# Reshaping a nanobody against a FeoA family protein

The target, a FeoA family protein: MTDSLRTCPLGVEIEICKVDLTLRNRFRLNELGFREHERMRVIQKAGFGGRVVAHGSERIALDGATAKRILVEVR

The starting nanobody, numbered sequentially along its chain: QVQLQESGGGLVQAGDSLRLSCTTSGSSLSRLVMGWFRQAPGEEREFGASIKSDGRTSYADSVKGRFTISRDNAKNTVYLQMNSLKAEDTAVYYCAAAERDPDGLFYSFKYWGQGTQVTVSS

Here is the predicted structure of the unmutated complex.
Amino acid sequence: MTDSLRTCPLGVEIEICKVDLTLRNRFRLNELGFREHERMRVIQKAGFGGRVVAHGSERIALDGATAKRILVEVR
Amino acid sequence: QVQLQESGGGLVQAGDSLRLSCTTSGSSLSRLVMGWFRQAPGEEREFGASIKSDGRTSYADSVKGRFTISRDNAKNTVYLQMNSLKAEDTAVYYCAAAERDPDGLFYSFKYWGQGTQVTVSS
């Protein structure tokens, strides 16, 4: 069953399935590691539906609309 | 090239207040999203608060209502006012910065200070 970064459980490893955004924003997120099969964890909720994602030593804050469009599977 | 320096940490008792400061250099504060993260021993570094270049703030649920992030652009300084401190707030506090995203969709916190210890005793 496919979740998004907005809906997946906190603290578990997820795998990126799809970045469903404009080509420009998809490219920018790909540069940060949001690519198919890449693994990350959502570590916290931020206000207004936002999420903070851990990727290695990096912390990336996403607004809720963006997080909703990044599809993932829980691993 | 962005450099961050925290100060203001220390040992306090539960219920006390403490104000952390973070000075920036190498870029104007108006170009940055500033945040405070914290890390307890054995834990991952977690988000505490952020303030965007336009002044909008965001807080983790665990600190909402107790902590206030603010900025003073003239001094290139961001503050974290911490009230009603609890033992659970004991951690190394890190100032962090992200460059403003032109589309406003996400912020990668790339720049980090060395951290300042806050210890809250019962």

Every structure and effect described here was predicted by computation at the binding interface, not measured.

## 1. Asp101 and Leu105

We began in the nanobody's CDR3 with aspartate 101 to glutamate and leucine 105 to isoleucine. Asp101 had formed a salt bridge with target Arg28; Leu105 had packed against target Asn25 and hydrogen-bonded to Asp63, backbone to backbone. Computed binding held level, so the starting design remained the incumbent. Both similar replacements kept those contacts, although binder Asp103 lost its bridge to target Arg28.

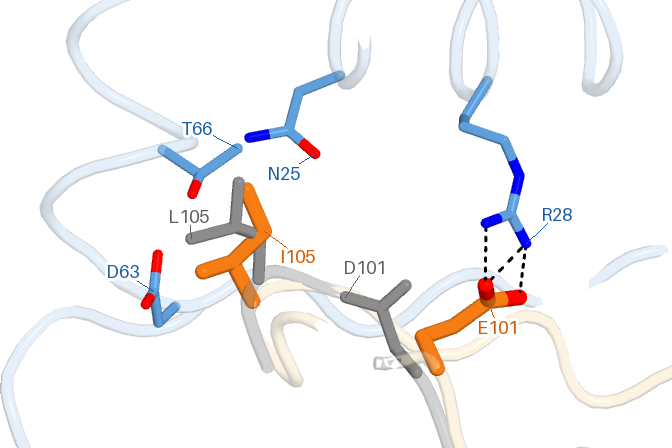
Aspartate 101 to glutamate and leucine 105 to isoleucine near target Asn25, Arg28 and Asp63, with old side chains gray, new ones orange and target residues blue. Here and below, any dashes link polar atoms that lie close in one sampled model; the text counts only contacts that most of the models share.

## 2. Pro102 and Tyr107

Next came proline 102 to leucine and tyrosine 107 to tryptophan. The proline had grazed target Arg28, while the tyrosine's backbone had paired with Ala61, on a target strand. Predicted binding was weaker. No reliable pose emerged, leaving no contacts to explain why.

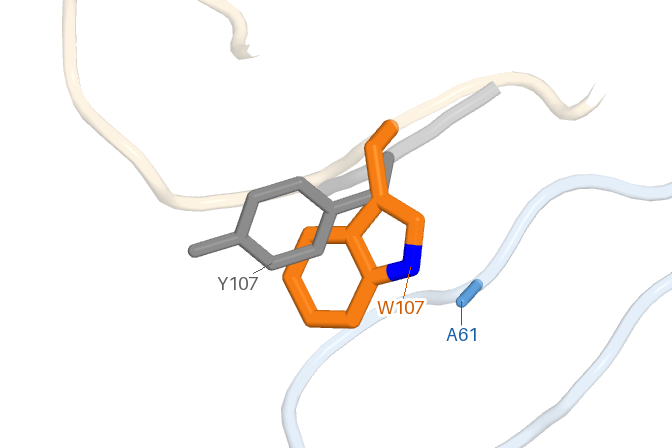
Tyrosine 107 to tryptophan, beside target Ala61.

## 3. Asp101 and Tyr107

Aspartate 101 to glycine and tyrosine 107 to histidine changed the partners of target Arg28 and Ala61. The pair was predicted to be harmless. His107 kept the backbone bond. Both Gly101 and Asp103 lacked a bridge to target Arg28, but new packing by binder Pro102 and Leu105 may have compensated.

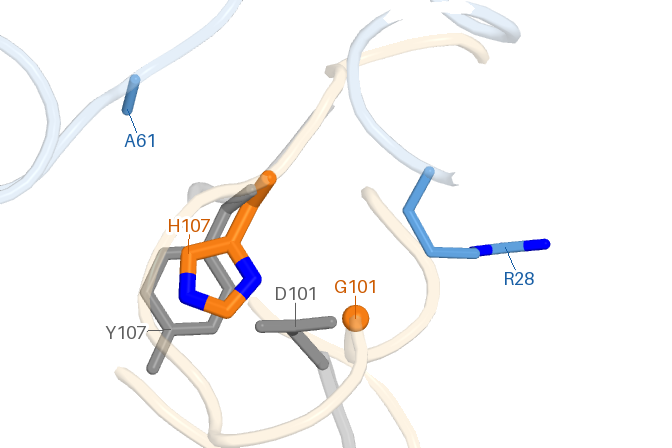
Aspartate 101 to glycine and tyrosine 107 to histidine, with target Arg28 and Ala61.

## 4. Gly104 and Leu105

What about more bulk? We tried glycine 104 to valine and leucine 105 to phenylalanine, where the glycine had brushed target Asp63 and the leucine had contacted Asn25 and Asp63. Computed binding hardly moved. Val104 packed on target Arg28 and Phe105 on Asp63, perhaps offsetting the loss of binder Asp103's bridge to Arg28.

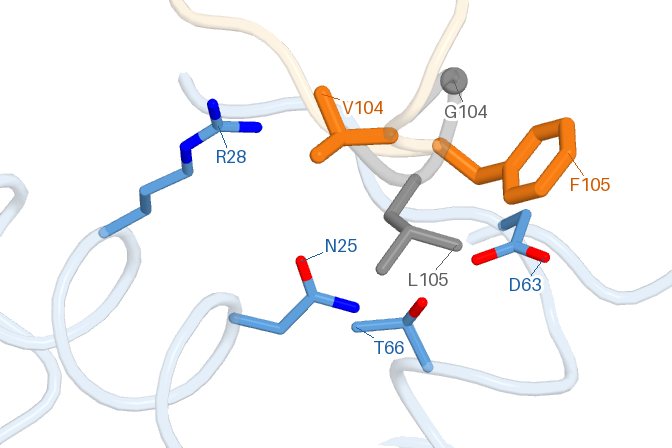
Glycine 104 to valine and leucine 105 to phenylalanine, near target Asn25, Arg28 and Asp63.

## 5. Pro102 and Phe109

Proline 102 to leucine, at the edge of target Arg28, returned alongside phenylalanine 109 to tyrosine. Phe109 had paired its backbone with target Arg59. Predicted binding stayed about the same. Tyr109 kept that bond and added packing on Arg59. Since Leu102 was tolerated here, Trp107 became the likelier culprit in mutant 2.

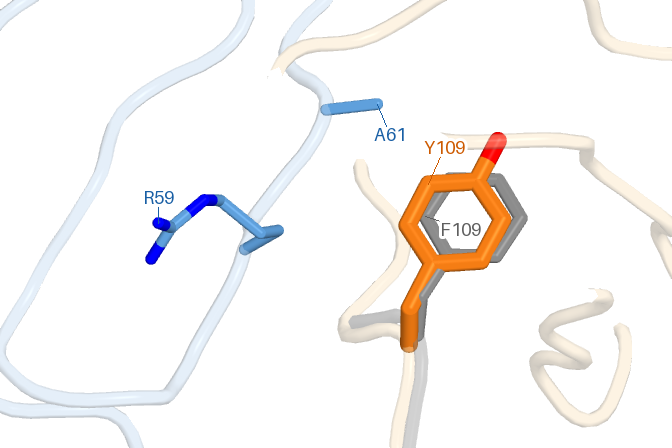
Phenylalanine 109 to tyrosine, with target Arg59 and Ala61.

## 6. Tyr107 and Phe109

Tyrosine 107 to methionine and phenylalanine 109 to glutamate replaced the residues paired with target Ala61 and Arg59. Computed binding went down. The complex could not be placed with confidence; possibly, losing both rings unsettled this stretch of CDR3.

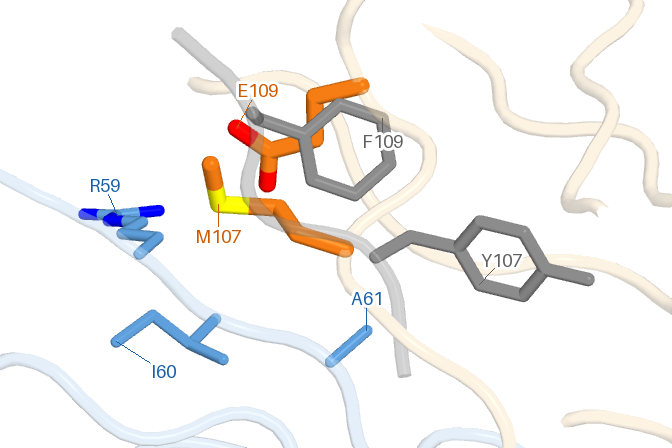
Tyrosine 107 to methionine and phenylalanine 109 to glutamate, along target Arg59, Ile60 and Ala61.

## 7. Tyr59 and Gly104

We then combined tyrosine 59 to alanine, in CDR2, with glycine 104 to serine. The originals had only skimmed target Gly47 and Asp63, respectively. No real change in affinity was predicted. Ala59 made no lasting contact and Ser104 stayed peripheral, so little seemed at stake.

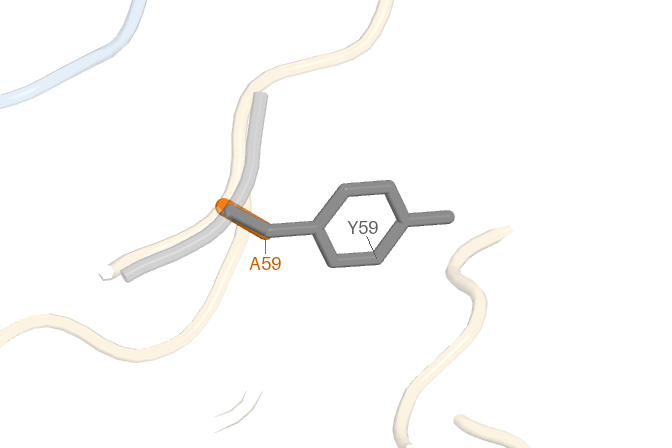
Tyrosine 59 to alanine, with no target residue near enough to draw.

## 8. Ser58 and Tyr107

Serine 58 to glycine and tyrosine 107 to isoleucine altered residues that had hydrogen-bonded to the backbones of target Gly47 and Ala61. Predicted binding was essentially unchanged. Gly58 lost its bond, while Ile107 kept its own. Elsewhere, contacts with target Leu32, Leu62 and Asp63 were traded for others with Ser57 and Glu58, apparently evenly.

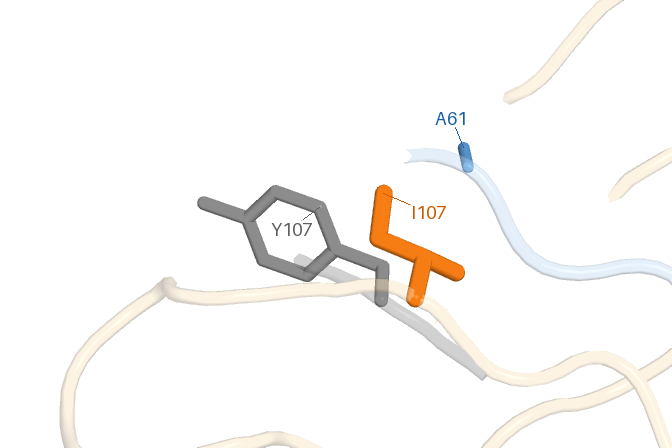
Tyrosine 107 to isoleucine, beside target Ala61.

## 9. Asp103 and Leu105

Now we moved a charge: aspartate 103 to leucine and leucine 105 to aspartate. Asp103 had bridged target Arg24 and Arg28; Leu105 had met Asn25 and Asp63. The swap was predicted to be neutral. Those bridges vanished, and Asp105 kept its backbone bond while sitting near the like charge of target Asp63. The contacts did not explain this tolerance.

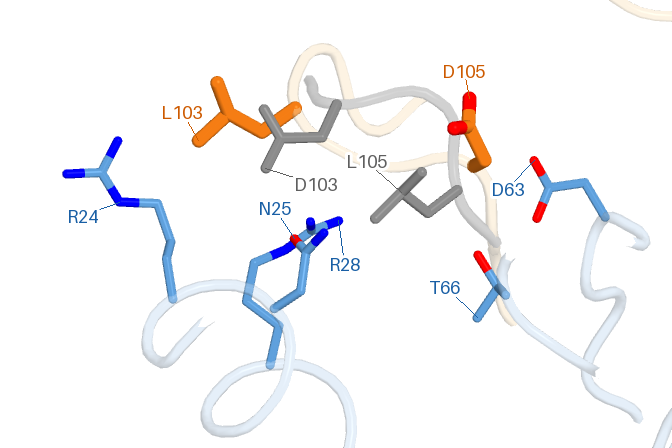
Aspartate 103 to leucine and leucine 105 to aspartate, near target Arg24, Arg28 and Asp63.

## 10. Arg56 and Ser58

Back in CDR2, we made arginine 56 to glycine and serine 58 to aspartate. The arginine had no stable partner, and the serine had bonded to target Gly47. Computed binding stayed put. Asp58 preserved that bond and added packing on target Ala46, seemingly too little to matter here.

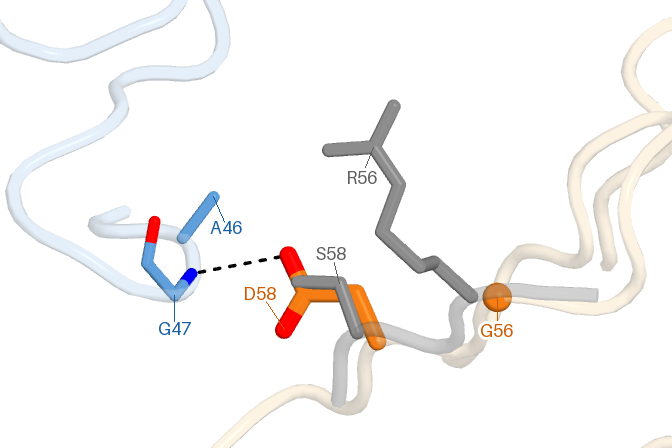
Arginine 56 to glycine and serine 58 to aspartate, with target Ala46 and Gly47.

## 11. Asp103 and Leu105

Aspartate 103 to tryptophan and leucine 105 to arginine revisited the residues facing target Arg24, Arg28, Asn25 and Asp63. Predicted binding matched the incumbent's. Trp103 gave up the salt bridges, while Arg105 formed one with target Asp63. Either charge had now been tolerated at 105, suggesting that its backbone mattered more.

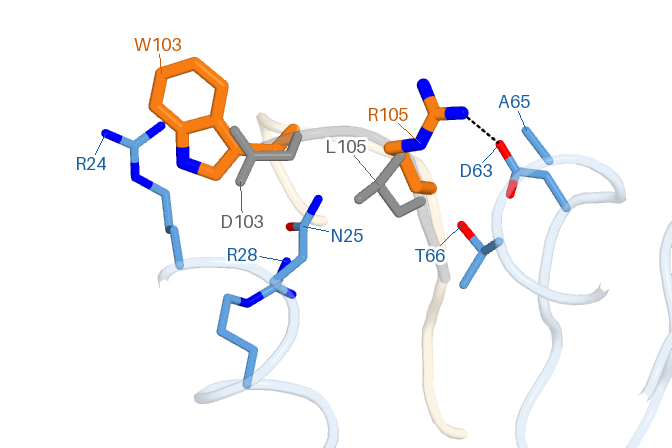
Aspartate 103 to tryptophan and leucine 105 to arginine, near target Arg24, Arg28 and Asp63.

## 12. Phe106 and Phe109

Here we made phenylalanine 106 to tyrosine and phenylalanine 109 to methionine. Phe106 had nestled among target Arg28, Leu29, Leu32 and Leu62, and Phe109 had paired with Arg59. The substitutions were expected to reduce affinity. There was no dependable pose. A hydroxyl might suit that greasy patch poorly, though losing the ring at 109 could also have been responsible.

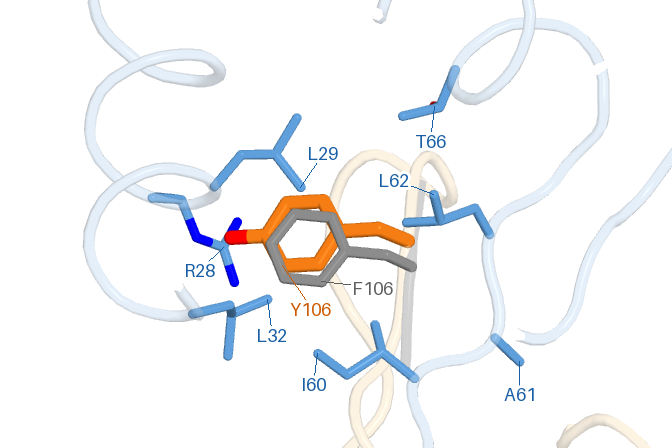
Phenylalanine 106 to tyrosine, among target Arg28, Leu29, Leu32 and Leu62.

## 13. Phe106 and Phe109

The same residues, facing the target's leucines and Arg59, then underwent phenylalanine 106 to lysine and phenylalanine 109 to tryptophan. This was predicted to weaken binding, again without a trustworthy pose. Burying a positive charge among leucines, beside target Arg28, would plausibly be costly, but Trp109 could not be cleared.

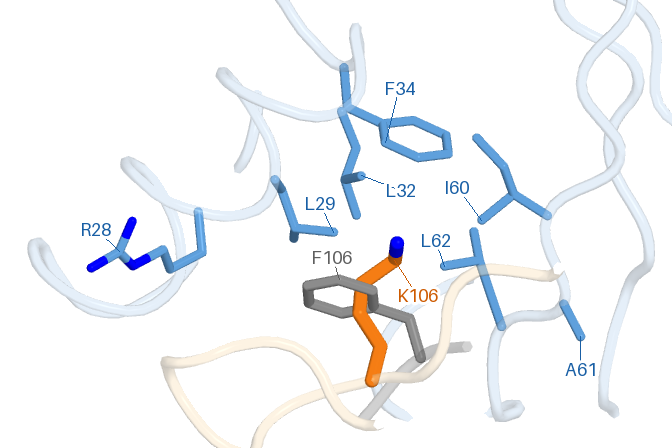
Phenylalanine 106 to lysine, among target Arg28, Leu29, Leu32 and Leu62.

## 14. Gly104 and Leu105

Glycine 104 to aspartate came with leucine 105 to glycine. Gly104 had lightly touched target Asp63, and Leu105 had contacted Asn25 and Asp63. Computed binding went up, and this mutant became the incumbent. Gly105 kept the backbone bond, binder Asp101 gained packing on target Arg28, and binder Ser58 lost its bond to Gly47. Asp104 had no steady partner, so the contacts offered little explanation. Perhaps glycine let the loop settle, or the acid complemented the target's nearby arginines.

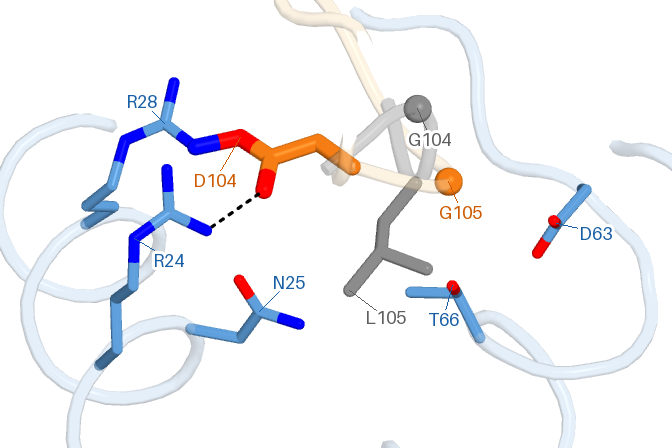
Glycine 104 to aspartate and leucine 105 to glycine, near target Arg24, Arg28 and Asp63.

## 15. Ser58 and Phe109

On that background we made serine 58 to aspartate and phenylalanine 109 to tyrosine. Ser58 now only grazed target Ala46 and Gly47, while Phe109 both bonded to and packed on Arg59. Predicted binding was stronger, and we carried both forward. Asp58 packed on target Ala46 and restored the Gly47 bond; Tyr109 kept its predecessor's contacts, and binder Asp101 let go of target Arg28. Each substitution had appeared in a neutral mutant earlier, so the benefit probably depended on their combination or the altered loop.

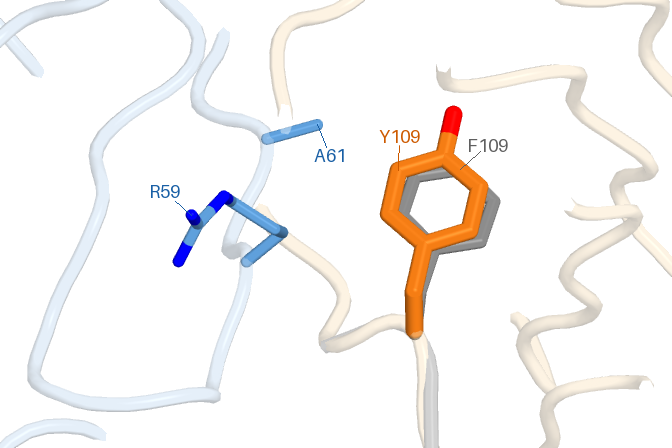
Phenylalanine 109 to tyrosine, beside target Arg59 and Ala61.

## 16. Asp101 and Tyr107

Then came aspartate 101 to serine and tyrosine 107 to serine. Asp101 was now bridging target Arg24, and Tyr107 packed on Ala61 besides bonding to it. The pair was predicted to be harmful. Ser101 lost contact and Ser107 kept only the backbone bond. Binder Asp104 also lost a bridge it had acquired to target Arg28, and Tyr109 stopped packing on Arg59, suggesting a loosened loop.

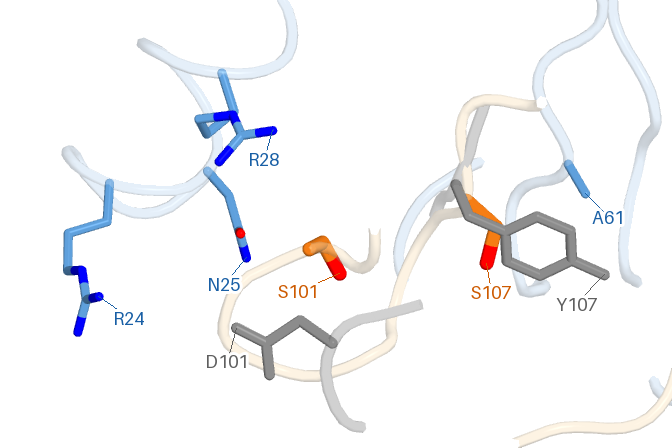
Aspartate 101 to serine and tyrosine 107 to serine, with target Arg24, Arg28 and Ala61.

## 17. Arg100 and Ser108

We tried arginine 100 to proline and serine 108 to glutamate. The arginine had no consistent contact; the serine had rested on target Leu32. These substitutions were expected to enhance affinity, and both entered the incumbent. Glu108 reached target Ile60 as well as Leu32, despite the like charge of nearby Glu58. Its longer side chain may have helped, or Pro100, still without a partner, may have stiffened the loop.

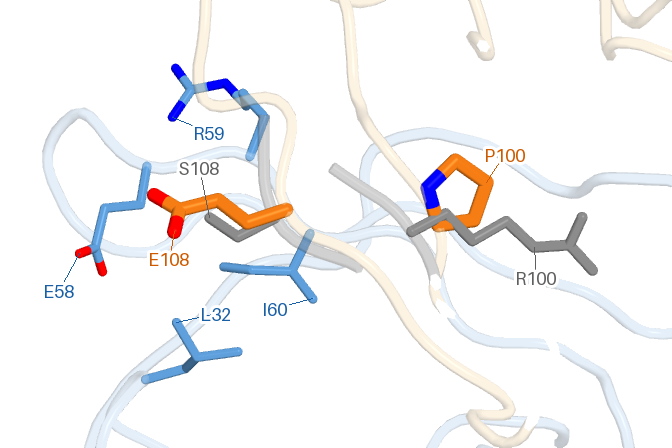
Arginine 100 to proline and serine 108 to glutamate, with target Leu32, Glu58 and Ile60.

## 18. Asp104 and Glu108

Aspartate 104 to glycine and glutamate 108 to tyrosine followed. Asp104 by now bridged target Arg24 and Arg28, while Glu108 lay against Leu32 and Ile60. Computed binding dropped sharply. Gly104 made no steady contact, although binder Asp103 picked up target Arg24. Tyr108 hydrogen-bonded to target Glu58 but left Ile60. The lost bridges and packing were plausible causes, which this mutant could not separate.

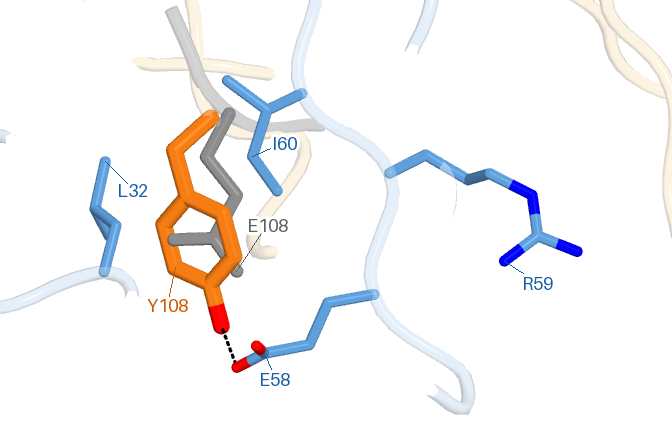
Glutamate 108 to tyrosine, with target Leu32, Glu58 and Ile60.

## What this target wanted

The best design was mutant 17, carrying Asp58, Pro100, Asp104, Gly105, Glu108 and Tyr109. Its predicted binding was far stronger than the starting design's, with a confidently modelled interface.

Its sequence: QVQLQESGGGLVQAGDSLRLSCTTSGSSLSRLVMGWFRQAPGEEREFGASIKSDGRTDYADSVKGRFTISRDNAKNTVYLQMNSLKAEDTAVYYCAAAEPDPDDGFYEYKYWGQGTQVTVSS

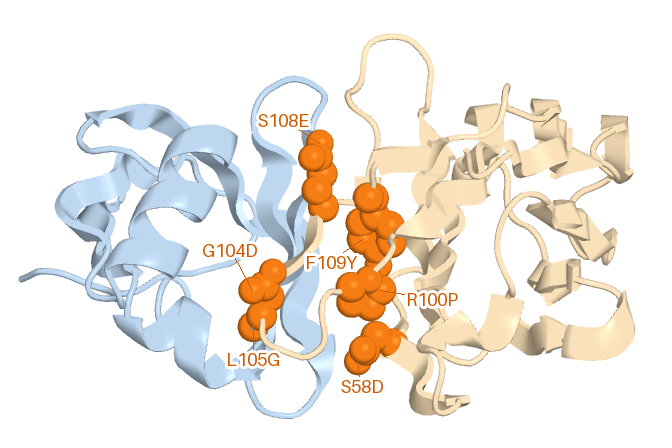
The final complex, with the target pale blue, the binder pale orange and side chains that differ from the start as orange spheres.

So what did the predictions favor? At the core was a CDR3 whose backbone at 105, 107 and 109 paired with target Asp63, Ala61 and Arg59, while Phe106 filled the hydrophobic patch between helix and strand. The best design used tyrosines at 107 and 109 for packing, a glycine at 105, an acid at 104 facing target Arg24 and Arg28, and a side chain at 108 long enough to reach Ile60.

Around that core, binder Asp58 held target Ala46 and Gly47. The untouched framework contributed Glu44 and Glu46 against target Arg41, Phe37 and Trp112 against Arg59, and Phe47 against Ile43, Gln44 and Val52.

The predictions argued against polar or charged replacements for Phe106, tryptophan or serine at 107, removing the rings at 107 and 109 together, and giving up Asp104 and Glu108 together. Because substitutions always came in pairs, any verdict on a single residue remained an inference.